# Shaping a minibinder against a C6 domain-containing protein

The target is a C6 domain-containing protein from Strongyloidea nematodes, possibly a single domain of it. The binder is a helical protein of 88 residues.

Target sequence: MSTLILLLSFLVYSVNTLPPKGCTSCLMVPVERHPHSGGFEVQKVIDAKGCFTQRLKCRGNKPNADTFVQFNQGSSGFLAHGEQEVKLECTNDGQWQFAHSGSESITVESMACLST

Starting binder: SDPPLEKLLDNAPEFEEQLKGTKNPPVFVYVALIVLSLIDQSKDPELKAKYEEIRKKRLSTKELKKEMPKVMKIVMRKRYEYIKRKQQ

The site spans target strands bearing hydrophobic Phe68, Phe78, Leu79 and Leu114 and polar Asp66 and His81, with His34 and His36 in a nearby loop. The binder meets it with helices 2, 3 and 4 and the loop between the last two. All structures and binding outcomes here are computed predictions, not measurements.

Each step is compared with the reference, the best design so far. Mutated residues always belong to the binder, and their contact partners to the target.

## Step 1: Leu33 to Gln, Arg55 to His

Leu33 in helix 2 rests against target Leu114, Ser115 and Thr116, while Arg55 in helix 3 hydrogen-bonds to His81. The pair of mutations is inferior by the score and is dropped. Gln33 bonds to the Leu114 backbone and His55 to Asp66, but new hydrogen bonds may not repay the cost of removing water from polar groups.

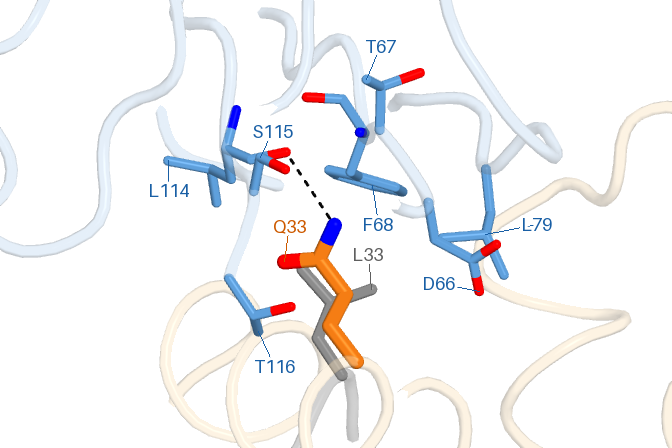
Leu33 to Gln near target Leu79 and Leu114, with the old side chain gray, the new one orange and target residues blue. These views use one predicted model apiece and draw its polar contacts as dashes; a bond that most other predictions lack is treated as absent in the text.

## Step 2: Val29 to Trp, Thr61 to Glu

Val29 in helix 2 touches target Phe68 and Leu114. Thr61 in helix 4 touches Phe68 and Ser76 and hydrogen-bonds to Gly77. The calculation disfavors the variant and cannot place it reliably. Added bulk or charge beside Phe68 could be responsible.

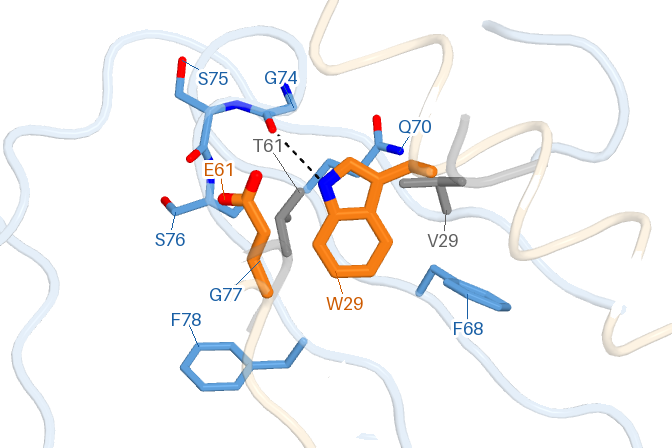
Val29 to Trp and Thr61 to Glu, with target Phe68 and Ser76.

## Step 3: Leu33 to Val, Thr61 to Met

Leu33, on target Leu114, is shortened, and Thr61, on Phe68, is lengthened. The modelled interface improves, making this the reference. Val33 touches His36, Leu114 and Thr116. Met61 gives up threonine's side-chain bond to Gly77 but keeps the backbone bond and reaches Gly74. A flexible, nonpolar chain plausibly suits the Phe68 ring, though this step cannot separate the mutations.

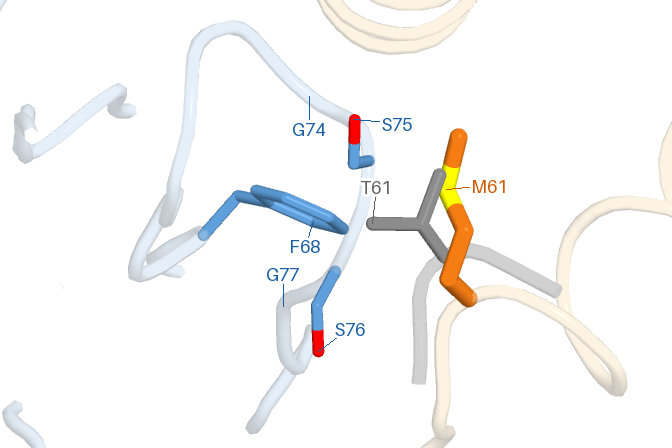
Thr61 to Met, with target Phe68, Gly74 and Gly77.

## Step 4: Pro25 to Ser, Arg55 to Tyr

Pro25 in helix 2 lies against target Gly74. In this reference, Arg55 forms a salt bridge with Asp66 and hydrogen-bonds to His81 and the Asn64 backbone. The mutations are predicted to weaken binding greatly. No dependable arrangement emerges, so lost charge pairing is only a possible cause.

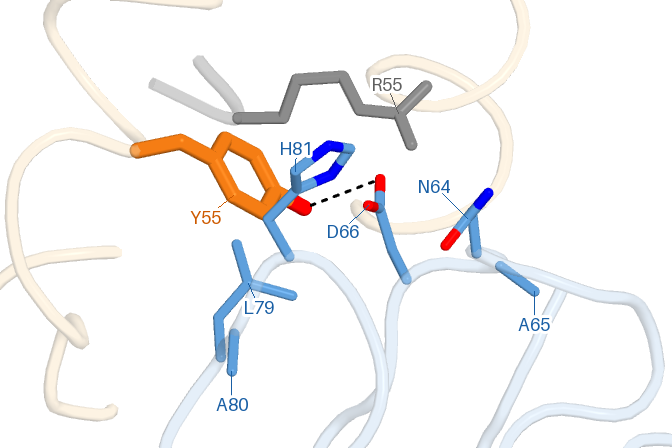
Arg55 to Tyr, with target Asn64, Asp66 and His81.

## Step 5: Val33 to Leu

Val33, touching target His36, Leu114 and Thr116, returns to leucine. The result is superior by the score and is carried forward. Leu33 contacts Asp66, Leu114 and Ser115, probably filling the space better with its extra carbon. The reference now differs from the start only by Met61, which isolates that mutation as beneficial.

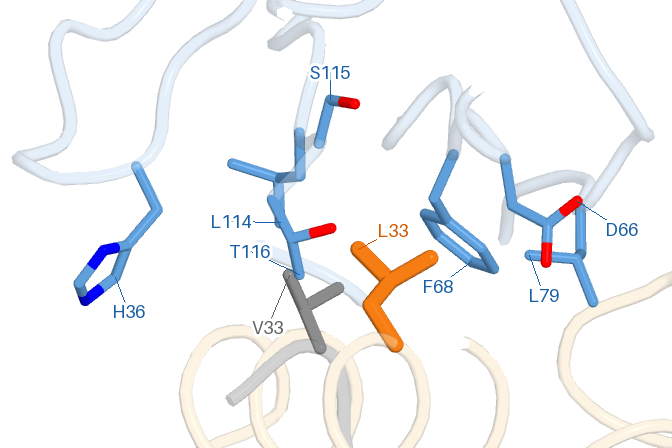
Val33 to Leu, with target Asp66, Leu114 and Ser115.

## Step 6: Pro25 to Gly, Pro26 to Thr

These adjacent prolines touch target Gly74 and His34, respectively. The calculation favors their replacement, and both mutations enter the reference. Gly25 makes little contact, while Thr26 keeps His34 and hydrogen-bonds to Gln70. The new hydroxyl, a less constrained backbone, or both may account for the gain.

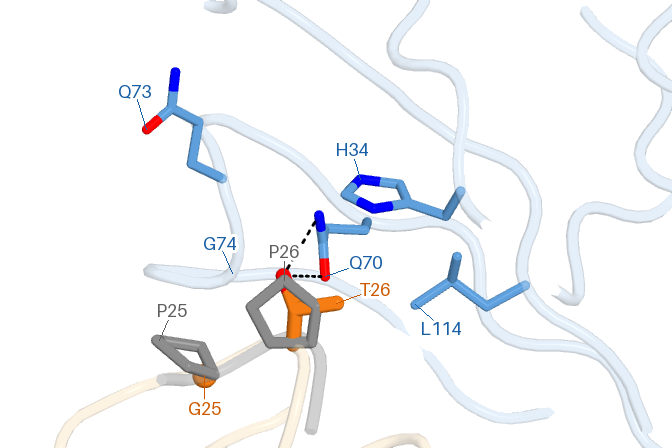
Pro25 to Gly and Pro26 to Thr, with target His34, Gln70 and Gly74.

## Step 7: Leu33 to Tyr, Leu59 to Val

Leu33 sits between target Asp66 and Leu114. Leu59, in the binder's loop, meets Leu79 through its side chain and a backbone hydrogen bond. The modelled interface deteriorates sharply. Tyr33 makes broader contact, bonding to the Thr67 and Phe68 backbones, but binder Leu64 leaves Phe68, and Val59 retains only the backbone bond. The ring may crowd its neighbors, or valine may fit the loop poorly.

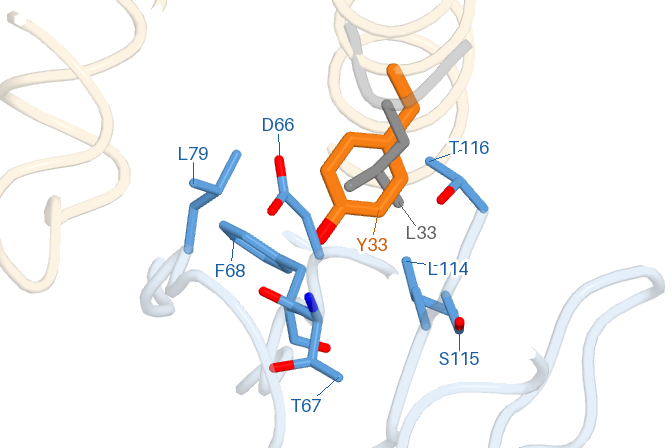
Leu33 to Tyr, with target Thr67, Phe68 and Leu114.

## Step 8: Ile34 to Val, Arg55 to Tyr

Ile34 in helix 2 grazes target Thr116, and Arg55 bonds to His81. This variant is inferior by the score. Val34 stays peripheral, while Tyr55 lies against Leu79, Ala80 and His81 and bonds to Asp66 instead. A flexible, positive side chain may better suit the surroundings of that aspartate.

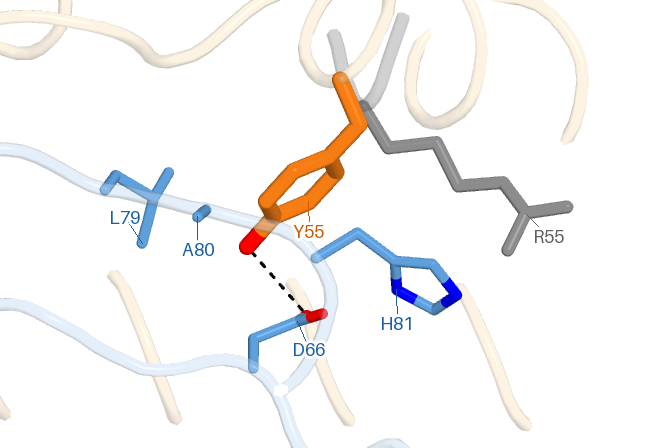
Arg55 to Tyr, with target Asp66, Leu79, Ala80 and His81.

## Step 9: Ser60 to Asn

Ser60 in the binder's loop leans on target Phe78. Predicted binding is essentially unchanged, so serine stays. Asn60 makes the same contact, and its amide apparently adds nothing useful.

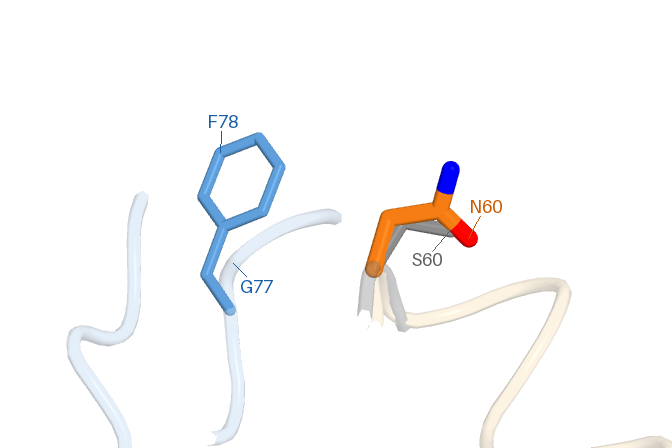
Ser60 to Asn, with target Gly77 and Phe78.

## Step 10: Leu36 to Gln, Ser60 to Asn

Leu36 in helix 2 only brushes target Asp66 and Leu79, and Ser60 touches Phe78. The calculation strongly disfavors the pair. Gln36 hydrogen-bonds to Asp66 and Thr116, the binder shifts, and its Thr26 loses His34 and Gln70. Since Asn60 alone is neutral, Gln36 is the likely cause, perhaps satisfying its amide at the expense of the wider fit.

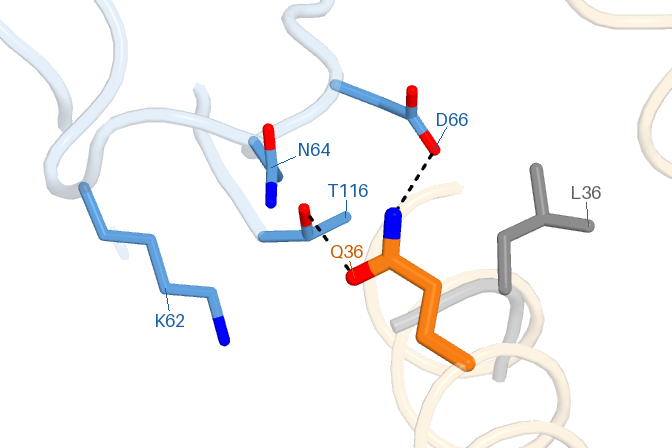
Leu36 to Gln, with target Asp66 and Thr116 and the old binder laid onto the new pose.

## Step 11: Arg55 to Asn, Met61 to Asp

Arg55 bonds to target His81, and Met61 covers Phe68 and Ser76. Binding is predicted to weaken substantially. Asn55 touches His81 without the hydrogen bond, while Asp61 gains a bond to the Gly77 backbone. Shorter reach at 55 and a carboxylate against Phe68 are both plausible penalties.

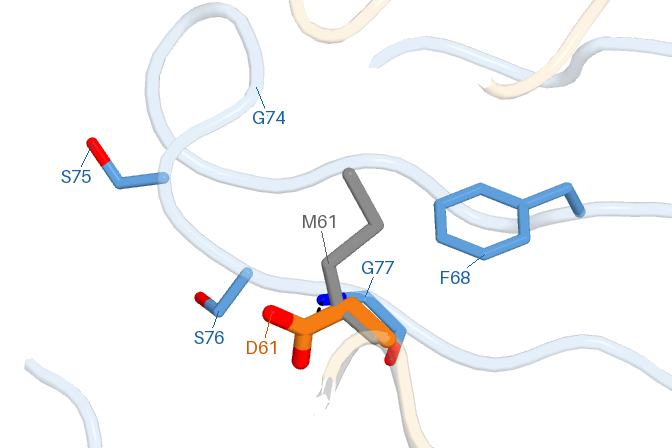
Met61 to Asp, with target Phe68, Ser76 and Gly77.

## Step 12: Tyr30 to Arg, Leu59 to Met

Tyr30 in helix 2 rests on target His36, and Leu59 on Leu79. The variant is about level by the score and is not adopted. Arg30 merely skims Pro35 and His36, and Met59 keeps only the backbone bond to Leu79. Neither original side-chain contact appears essential.

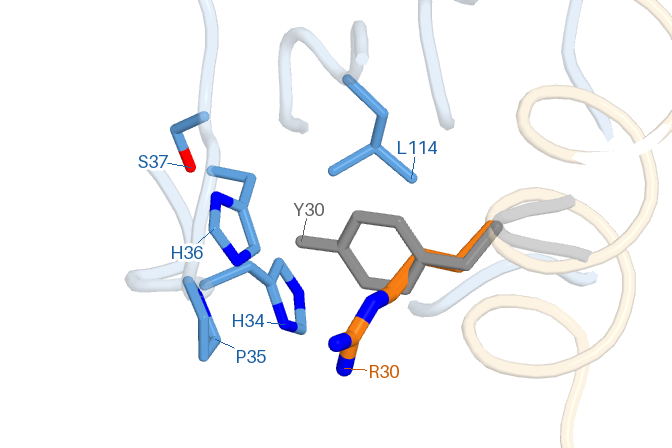
Tyr30 to Arg, with target Pro35 and His36.

## Step 13: Arg58 to Trp, Met61 to Asn

Arg58 in the binder's loop touches target Phe78 and Ala80 and bonds to the Glu85 backbone; Met61 lies on Phe68. The result is far inferior by the score, and its placement is uncertain. A polar amide beside Phe68 would be a cause consistent with steps 2 and 11, but this pair alone cannot exclude tryptophan.

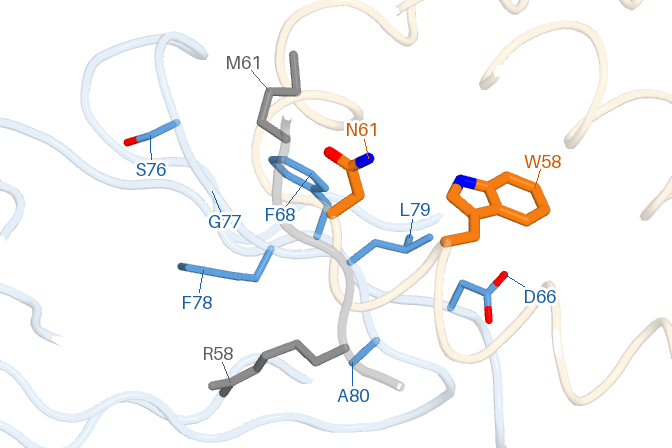
Arg58 to Trp and Met61 to Asn, laid onto the earlier design's pose, with target Phe68 and Phe78.

## Step 14: Ile34 to Met, Leu59 to Met

Ile34 scarcely reaches target Thr116, while Leu59 pairs with Leu79. The calculation shows no clear preference, and the reference stands. Met34 remains marginal, and Met59 again preserves the backbone bond, which may matter more than leucine's packing.

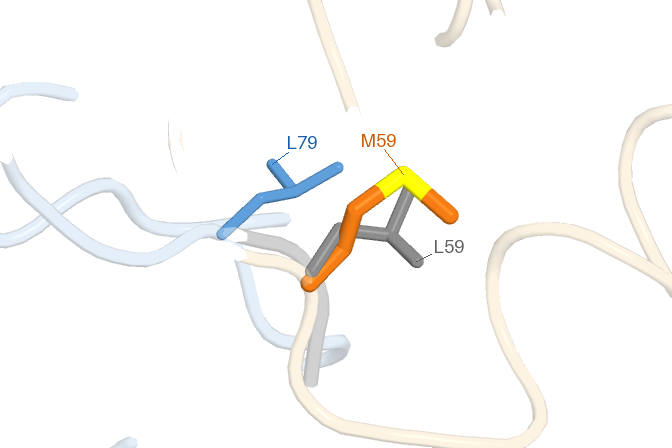
Leu59 to Met, with target Leu79.

## Step 15: Gly25 to Arg, Ser60 to Trp

Gly25 sits loosely near target Gln70 and Gly74, and Ser60 touches Phe78. Predicted binding holds about steady, and neither mutation is kept. Arg25 bonds to Ser75, and Trp60 spreads to Phe98, His100 and Ile106. The contacts do not explain why this added surface brings no gain.

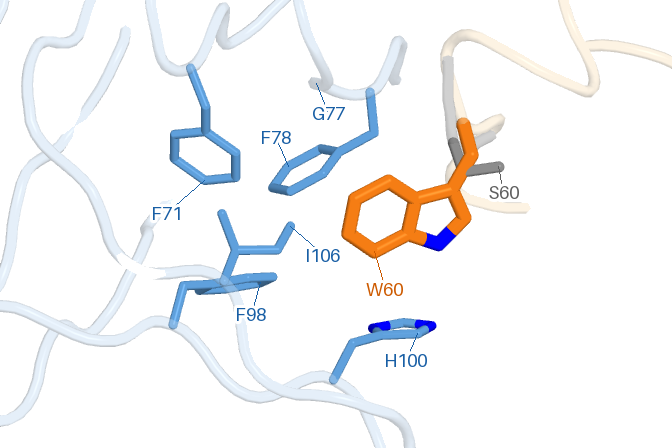
Ser60 to Trp, with target Phe78, Phe98, His100 and Ile106.

## Step 16: Tyr30 to Ile, Arg58 to Trp

Tyr30 contacts target His36, and Arg58 lies across Phe78 and Ala80. The mutations are predicted to strengthen binding, and both join the reference. Ile30 keeps His36. Trp58 exchanges the Glu85 bond for one to Gln84 and adds Phe98 and His100. Its indole probably suits this aromatic patch, although Ile30 may contribute. Asn61 now looks the likelier liability in step 13.

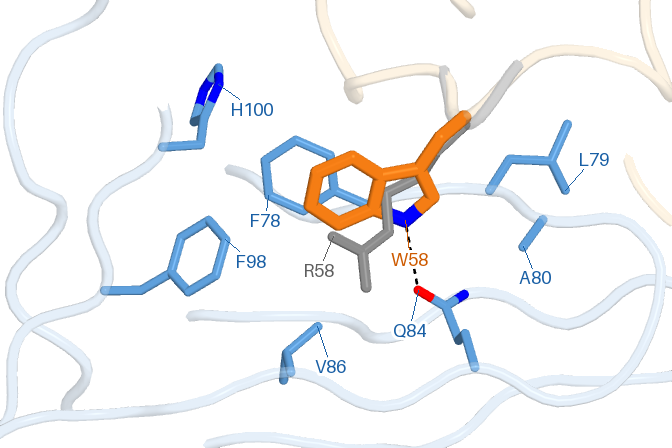
Arg58 to Trp, with target Phe78, Gln84, Phe98 and His100.

## Step 17: Val29 to Pro, Trp58 to Arg

Val29 touches target Phe68 and Leu114, and Trp58 occupies the aromatic patch. The modelled interface deteriorates. Pro29 keeps valine's partners, while Arg58 regains Glu85 but loses Gln84, Phe98 and His100. Reduced aromatic packing may be responsible, as may proline's disturbance of helix 2.

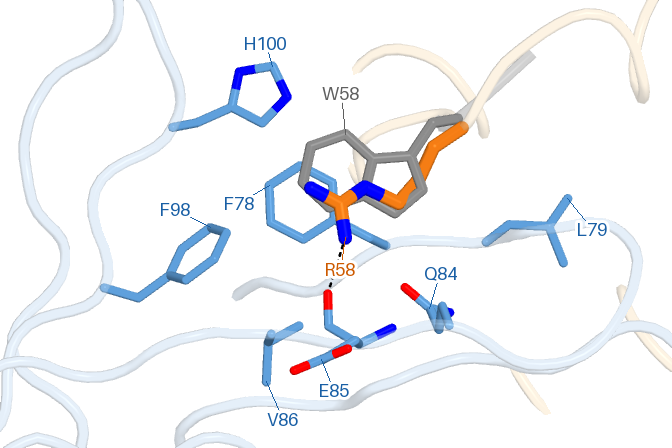
Trp58 to Arg, with target Phe78, Glu85 and Phe98.

## Step 18: Thr26 to Leu, Leu59 to Ile

Thr26 touches target His34 and bonds to Gln70; Leu59 rests against Leu79. This combination is heavily disfavored by the calculation. Leu26 reaches Leu114 but forfeits the Gln70 bond, and Ile59 retains only its backbone bond. The missing hydroxyl may matter, as may branching near the backbone at 59, which isoleucine shares with valine but not the tolerated methionine.

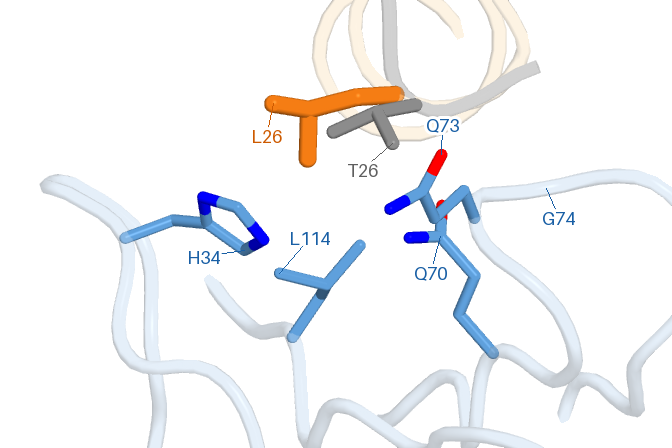
Thr26 to Leu, with target His34, Gln70 and Leu114.

## Step 19: Ser60 to Leu

Ser60, against target Phe78, receives a hydrophobic side chain. Predicted binding weakens greatly, and serine is retained. Leu60 still touches Phe78, but binder Trp58 loses its bond to Gln84. Leucine may disturb that tryptophan, which is absent when Asn60 and Trp60 are tolerated, although the contacts hardly explain so large an effect.

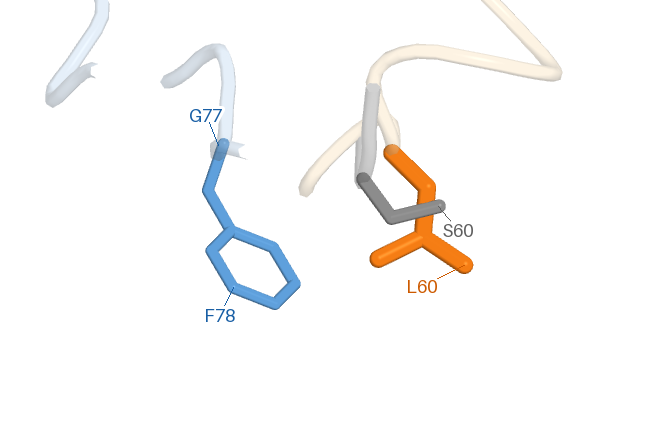
Ser60 to Leu, with target Gly77 and Phe78.

## What the target wants from a binder

The best design is the reference from step 16, far superior to the start by the score and with a confidently predicted interface. It carries Pro25 to Gly, Pro26 to Thr, Tyr30 to Ile, Arg58 to Trp and Thr61 to Met.

Final binder: SDPPLEKLLDNAPEFEEQLKGTKNGTVFVIVALIVLSLIDQSKDPELKAKYEEIRKKWLSMKELKKEMPKVMKIVMRKRYEYIKRKQQ

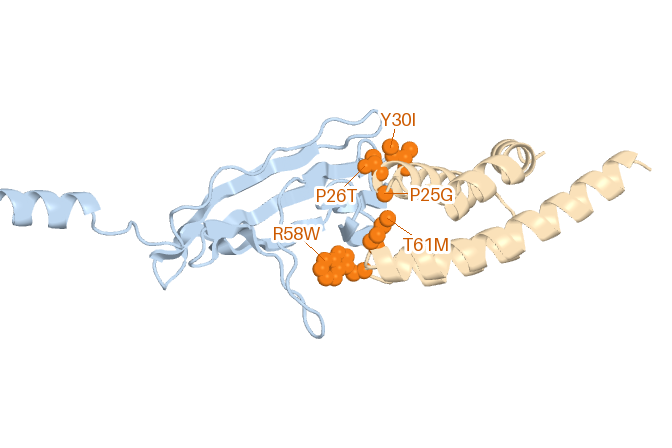
The final complex, with the target pale blue, the binder pale orange and side chains that differ from the start as orange spheres.

The predictions favor nonpolar cover for target Phe68 and Leu114, supplied by binder Val29, Leu33, Met61 and Leu64. The clearest preferences are methionine over threonine at 61 and leucine over valine at 33. Backbone hydrogen bonds from binder positions 59 and 61 hold the target strand at Leu79 and Gly77.

Paired mutations further suggest a large aromatic at 58 for target Phe78, Phe98 and His100, a small hydrogen-bonding residue at 26 for target Gln70, and arginine at 55, which joins binder Tyr51 at the Asp66 and His81 patch. Binder positions 25, 30 and 34 appear more permissive.

The calculation disfavors leucine at 60 and glutamine at 36. With less certainty, it also disfavors acids or amides at 61, bulky rings at 29 and 33, and valine or isoleucine at 59. Extra contacts alone do not ensure stronger predicted binding: the favored side chains match the local chemistry while preserving the fit of their neighbors.